The target was a GNAT family acetyltransferase from Bacillaceae.

Target sequence: MSVEISKLESVGRYIGQLAKLMVDTVDGGASIGFIAPMEKQEAEAYWQSLQLSEHTHVWVALADDNVMGTIQLHLVDKANGRHRAEIAKLMVANKARRQGIGRKLLAVAEKTAMEHNRTLLILDTEEGAPSNVLYKTSGYTFAGTIPQFAQNPYGGLRGTNLYYKHLPNGD

Starting binder sequence: SNLNIYDESFKGFDPEIFREIVDAIENAKDPKDLKKRLDEVADKYPDREYEVGKILKAMIEYMEKNGLDEEVIEALIEYLYYFF

Modelled complex:
């Protein structure tokens, strides 16, 4: 599968596909802030409400105009936090897994963070999720677990693992 | 096998998928063969790849905690490196 990473200027063209990806991700058991079964209209509302800006960046991984994955970068806009950025909502379609697409998405988000002089990336992911291996092998440092952080999609509380990575200044 | 398949860390997984992953780990001849066997398990359950990933993560944690099978741990980490 040949995949191109594209930064979105708006989500509009891809709302239907992004919504399906989100529903499939939540219903598959991933903890991204929603409970299963997820309504497609709920997912569409999320993407419609997301304001892309100089502080909110979204990428999609595309195979022939089909969305195979996505990632978000949030540049912190607090006076004491403009050195920081946050990774969120990494999702890869089931059929596109085991091809390193998530790693490619992470790399472009990190590059953009460096270009904006963000020297500290922060994220969290569900305790026990396979994404923990992705982040640890991508140079992120485990900072701790907050137990009982979120309800997983099918009930029960799960902890979240906090990670950070120091980035060089972008010059 | 060095795995205690009844350990608390494995509780709650789909028993059929879990058993197939254990079989893949136990019967693999080398890391390349392990990858092939794990791909076959994941291909058999195309809507359950997230479950496969969670089981593999639990296997890594169990083996690390118990000081077991360092070559297998490395192979599983490599597998999950590309999983997303």
């Amino acid at each position: 599968m040949s995949v191109e990473i594209s930064k979105l200027e708006s989500v509009g063209r891809y709302i239907g596909q992004l919504a399906k990806l989100m529903v499939d991700t939540v219903d598959g058991g991933a903890s991204i802030g929603f409970i299963a079964p997820m309504e497609k209209q709920e997912a569409e509302a999320y993407w419609q409400s997301l304001q892309l800006s100089e502080h909110t960046h979204v990428w999609v991984a595309l195979a022939d105009d089909n969305v195979m994955g996505t990632i978000q970068l949030h540049l912190v806009d607090k006076a004491n936090g403009r050195h920081r950025a946050e990774i969120a909502k990494l999702m890869v379609a089931n059929k596109a897994r085991r091809q390193g697409i998530g790693r490619k998405l992470l790399a472009v988000a990190e590059k953009t963070a460096m270009e904006h002089n963000r020297t500290l990336l922060i994220l969290d992911t569900e305790e026990g999720a396979p994404s923990n291996v992705l982040y640890k092998t991508s140079g992120y440092t485990f900072a701790g677990t907050i137990p009982q952080f979120a309800q997983n999609p099918y009930g029960g509380l799960r902890g979240t693992n906090l990670y950070y990575k120091h980035l060089p200044n972008g010059d | 096998s060095n795995l205690n398949i009844y350990d608390e860390s494995f509780k709650g997984f789909d028993p059929e998928i879990f058993r197939e992953i254990v079989d893949a780990i136990e019967n693999a001849k080398d890391p390349k063969d392990l990858k092939k066997r794990l791909d076959e398990v994941a291909d058999k359950y195309p809507d359950r790849e997230y479950e496969v990933g969670k089981i593999l993560k639990a296997m890594i944690e169990y083996m690390e905690k118990n000081g077991l099978d360092e070559e297998v741990i490395e192979a599983l980490i490599e597998y999950l490196y590309y999983f997303f």

All structures and changes in binding described here were computed by a model, and none was measured.

## Design 1: positions 77 and 80

Applied to the starting binder, p.Ile77Leu + p.Leu80Tyr yielded a far looser predicted binder. Leu80 had rested against the target's Val133, while Ile77 only grazed Val133 and Thr137. The larger tyrosine may have crowded this patch, but the variant could not be placed reliably, and neither mutation was tested alone.

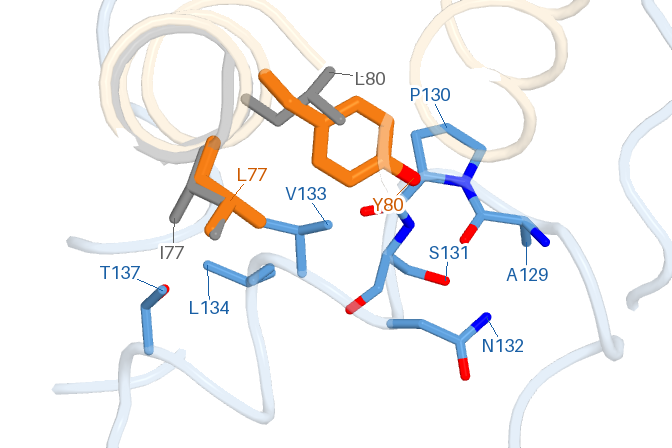
Mutations p.Ile77Leu + p.Leu80Tyr laid onto the earlier pose near Val133 and Thr137, with old side chains gray, new ones orange and target residues blue. These views use one predicted model apiece and draw its polar contacts as dashes; the text goes by what most predictions agree on, which may be fewer bonds.

## Design 2: positions 43 and 50

When the binder carried p.Asp43Glu + p.Tyr50Leu, its predicted affinity fell sharply. Asp43 had formed a salt bridge with the target's Arg98. Tyr50 had lain against the target's Gly29, Ala30 and Pro130 and hydrogen-bonded to Glu126. Leucine lacks both the flat ring and the hydroxyl, a plausible cost, though no dependable pose emerged and the mutations were not separated.

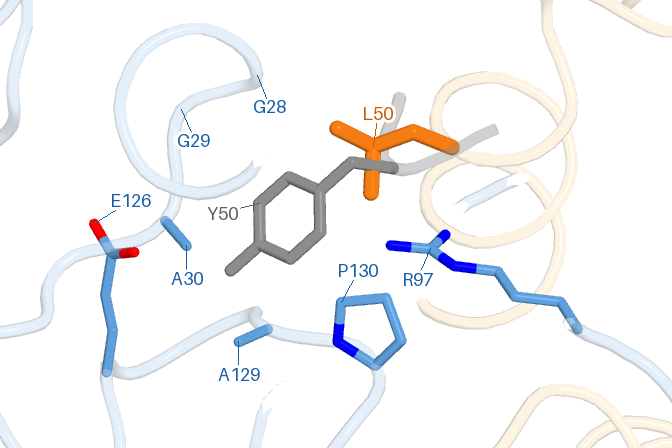
Mutation p.Tyr50Leu near the target's Gly29, Ala30, Glu126 and Pro130.

## Design 3: position 77

Once p.Ile77Pro was in the sequence, computed affinity was much lower, and the pose was uncertain. Since Ile77 had hardly met the target, the likelier cause was structural: proline cannot donate a backbone hydrogen bond and may have disrupted helix 4.

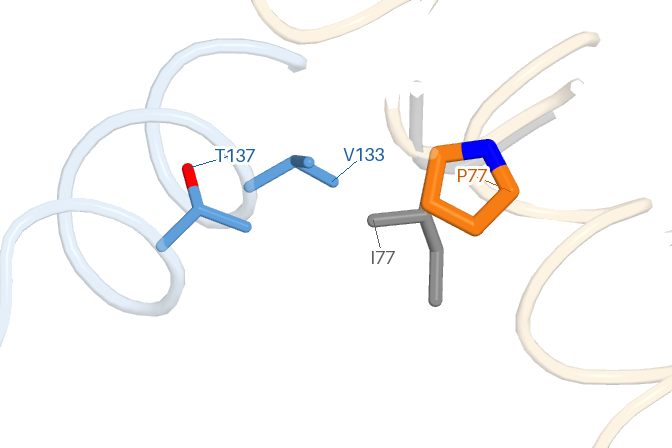
Mutation p.Ile77Pro near the target's Val133 and Thr137.

## Design 4: position 81

With p.Tyr81Lys, binding rose according to the model, and this design became the incumbent. Like tyrosine, lysine packed against the target's Arg103 and Thr137 and kept a backbone hydrogen bond to Arg103. The binder's Tyr82 gained packing on Arg103 but lost its backbone bonds to Gln99 and Gly100, and Tyr79 eased away from Arg98. These shifts did not readily explain the gain.

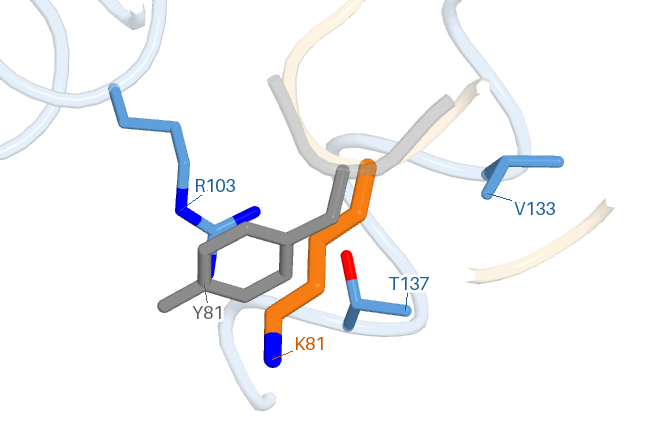
Mutation p.Tyr81Lys beside the target's Arg103 and Thr137.

## Design 5: positions 57 and 84

The pair p.Lys57Tyr + p.Phe84Glu raised predicted binding above the incumbent's and was carried forward. In helix 3, Tyr57 kept lysine's contacts with the target's Gly128 and Val133, added Ala129 and Asn132, and hydrogen-bonded to Lys136.

At the binder's C-terminus, Phe84 had touched the target's Pro130 and Ser131. Glu84 instead lay against Ser131 and Leu134 and formed a salt bridge with Arg97, while its backbone bonds shifted from Gly100 and Ile101 to Ile101 and Gly102. The binder's Tyr82 also recovered its backbone bonds, and Glu49 reached the target's Asn94. Both mutations plausibly suited the positive charges nearby, but neither could be credited alone.

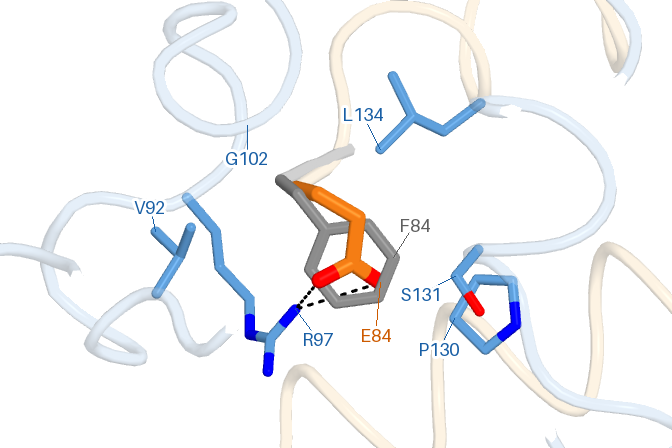
Mutation p.Phe84Glu among the target's Arg97, Gly102, Ser131 and Leu134.

## Design 6: positions 27 and 54

Applied to the incumbent, p.Asn27Lys + p.Lys54Arg yielded an equivalent predicted binder and was not kept. Position 27 made no lasting target contact with either residue. Lys54 had only brushed the target, whereas Arg54 packed on its Gly128 and formed a salt bridge with Glu126. It also approached the target's Arg158, whose repulsion may have offset that gain.

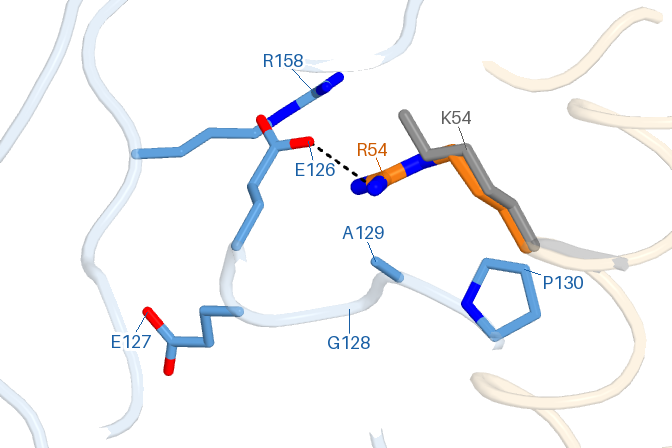
Mutation p.Lys54Arg near the target's Glu126, Gly128 and Arg158.

## Design 7: position 49

When the binder carried p.Glu49Arg, its modelled affinity fell, and the incumbent stayed. Arg49 still packed on the target's Asn94 and Arg97, but glutamate's salt bridge to Arg98 gave way to an encounter of like charges. The charge reversal probably outweighed new hydrogen bonds to the target's Asn94 and Lys95 and a salt bridge from the binder's Asp47 to Lys95.

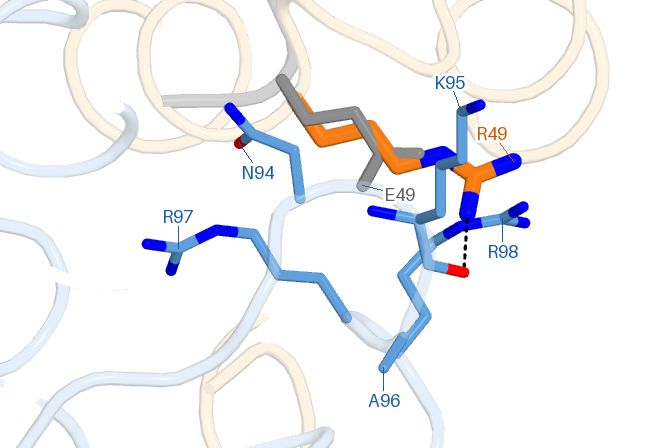
Mutation p.Glu49Arg beside the target's Asn94, Lys95, Arg97 and Arg98.

## Design 8: position 70

Once p.Glu70Pro was in place, predicted affinity was essentially unchanged, and the mutation was not retained. Neither residue steadily touched the target. Unlike position 77, this site lay near the start of helix 4, where proline is generally easier to accommodate.

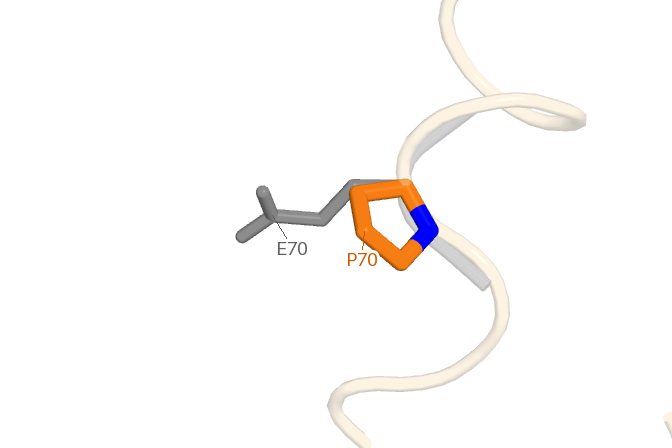
Mutation p.Glu70Pro, with no target residue close enough to draw.

## Design 9: positions 47 and 79

With p.Asp47Glu + p.Tyr79Trp, binding held steady in the model, so the incumbent remained. Either acid at loop position 47 merely skimmed the target's Asn94. Trp79 packed against the target's Arg98 more fully than tyrosine had, but the binder's Phe83 lost its packing there, suggesting that one ring had simply taken over from another.

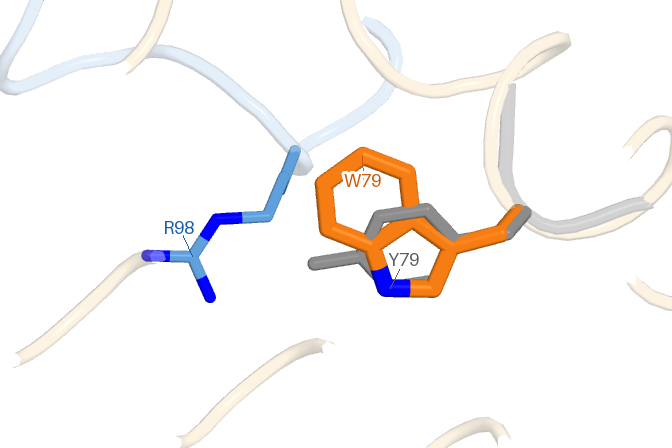
Mutation p.Tyr79Trp beside the target's Arg98.

## Design 10: positions 47 and 53

The pair p.Asp47Asn + p.Gly53Trp put predicted binding far below the incumbent's. Asn47 lost aspartate's faint contact with the target's Asn94. Where Gly53 had just reached the target's Pro130, tryptophan pressed against Pro130 and Arg98. The binder's Glu49 traded its packing on Asn94 and Arg97 for a salt bridge to Arg97, and Tyr82 lost its backbone bond to Gln99. The bulky ring may have unseated these neighbours, although it was not tested alone.

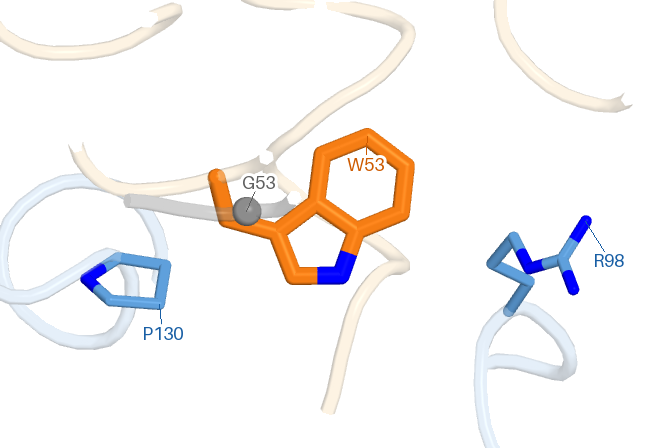
Mutation p.Gly53Trp against the target's Arg98 and Pro130.

## Design 11: positions 81 and 83

Applied to the incumbent, p.Lys81Pro + p.Phe83Met yielded a much weaker predicted binder. Pro81 lay against the target's Val133, Leu134 and Thr137 but lacked the backbone bond to Arg103. Met83 retained phenylalanine's packing on the target's Arg98 but not on Arg97 or Pro130, and its backbone bond moved from Arg98 to Arg97. The binder's Tyr82 also left Gly100, suggesting that the pair had shifted the whole tail.

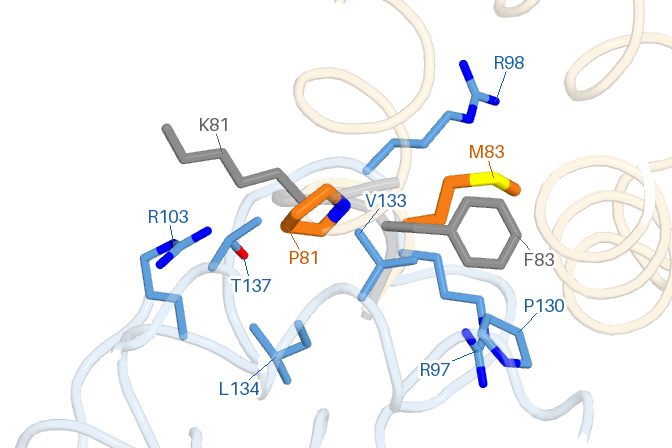
Mutations p.Lys81Pro + p.Phe83Met near the target's Arg97, Arg98, Arg103 and Pro130.

## Design 12: position 39

When the binder carried p.Asp39Asn, its expected affinity held steady, and the incumbent stood. A salt bridge from helix 2 to the target's Arg98 became a hydrogen bond. The charge was perhaps dispensable because the binder's Asp43 and Glu49 also paired with that arginine.

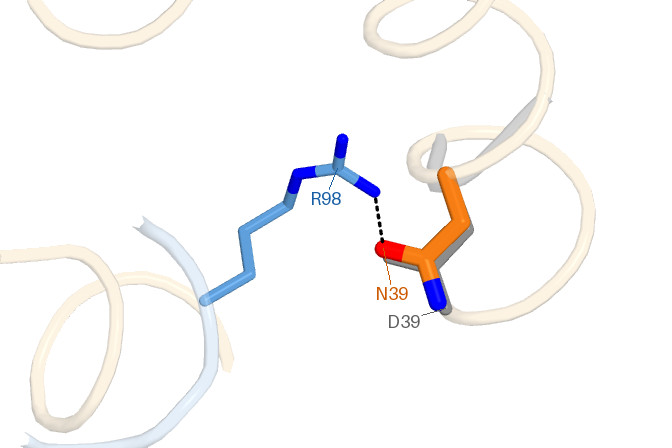
Mutation p.Asp39Asn beside the target's Arg98.

## Design 13: positions 47 and 54

Once p.Asp47Glu + p.Lys54Arg was introduced, computed affinity was about the same, and neither mutation was kept. Glu47 stayed at the fringe of the target's Asn94, while Arg54 again bridged to the target's Glu126 close to Arg158. As in designs 6 and 9, the binder's Glu49 lost its packing on Asn94 without evident cost.

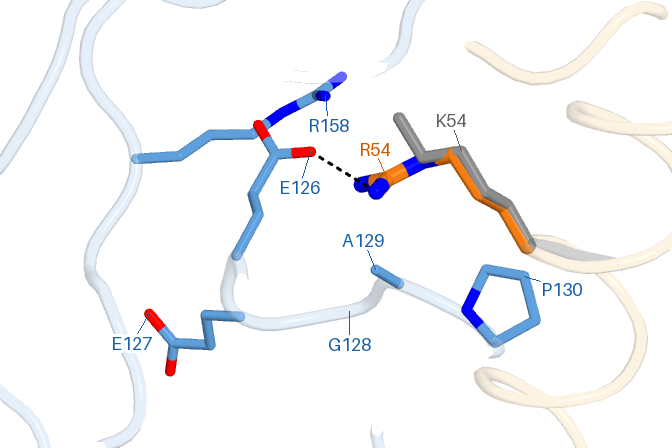
Mutation p.Lys54Arg near the target's Glu126 and Arg158.

## Design 14: position 54

With p.Lys54Arg alone, modelled binding held level, leaving the incumbent in place. Arginine again replaced lysine's glancing contacts with a salt bridge to the target's Glu126, packing on Gly128 and proximity to Arg158. The earlier partner mutations had therefore probably not been masking a benefit.

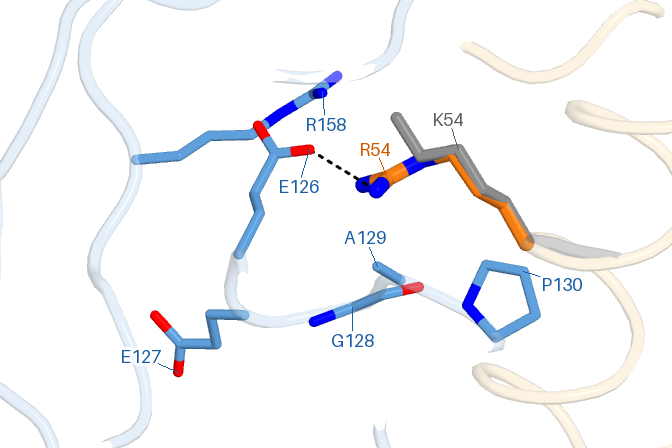
Mutation p.Lys54Arg beside the target's Glu126, Gly128 and Arg158.

## Design 15: positions 49 and 81

The pair p.Glu49Lys + p.Lys81Phe left predicted binding far below the incumbent's. Like arginine before it, Lys49 replaced the salt bridge to the target's Arg98 with a like charge. Phe81 kept the backbone bond to the target's Arg103 and packed on Arg103 and Thr137, much as tyrosine had, while the binder's Tyr82 lost its packing on Arg103. Both the charge reversal and the return to an aromatic ring may have contributed.

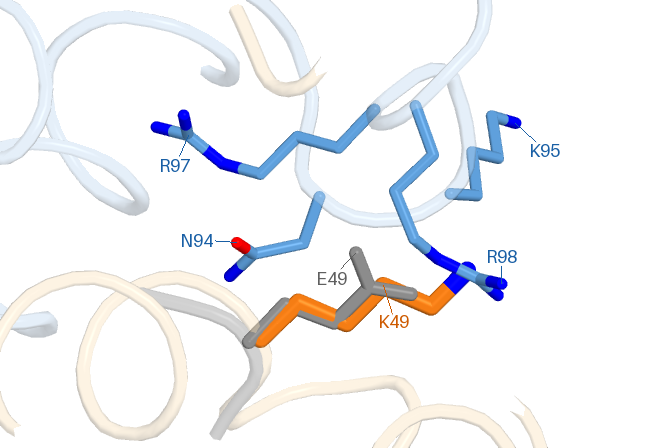
Mutation p.Glu49Lys beside the target's Asn94, Arg97 and Arg98.

## Design 16: position 39

Applied to the incumbent, p.Asp39Trp yielded a binder of comparable predicted strength and was not adopted. Tryptophan exchanged the salt bridge for packing on the target's Arg98, while the binder's Phe83 lost its own packing there. As with asparagine, position 39 appeared not to need a charge.

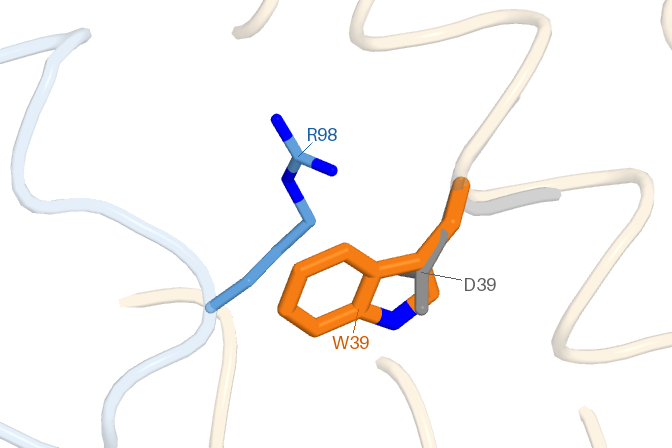
Mutation p.Asp39Trp beside the target's Arg98.

## What the predictions favored

The best overall was design 5, carrying p.Lys57Tyr + p.Tyr81Lys + p.Phe84Glu. It was predicted to bind far better than the starting binder, with a confidently modelled interface.

Final binder sequence: SNLNIYDESFKGFDPEIFREIVDAIENAKDPKDLKKRLDEVADKYPDREYEVGKILYAMIEYMEKNGLDEEVIEALIEYLKYFE

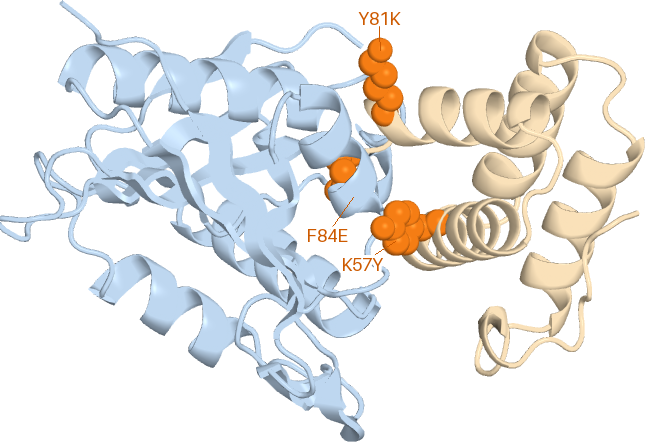
The final complex, with the target pale blue, the binder pale orange and side chains that differ from the start as orange spheres.

The predictions favored a binder whose residues 81 to 84 made backbone hydrogen bonds along the target's Arg98 to Arg103. Lysine was preferred to tyrosine at binder position 81, and Tyr57 and Glu84 were favored as a pair, meeting the target's Lys136 and Arg97 respectively. An acid was preferred at binder position 49, facing the target's Arg98, whereas position 39 accepted acidic, polar or aromatic residues, and position 54 either lysine or arginine.

The binder's Tyr50, Gly53 and Phe83 near the target's Pro130, Leu80 on Val133 and Asp43 at Arg98 seemed worth keeping, although each was changed only alongside another mutation. The predictions argued against positive charge at position 49, proline well inside helix 4 and, more tentatively, added bulk at positions 53 and 80.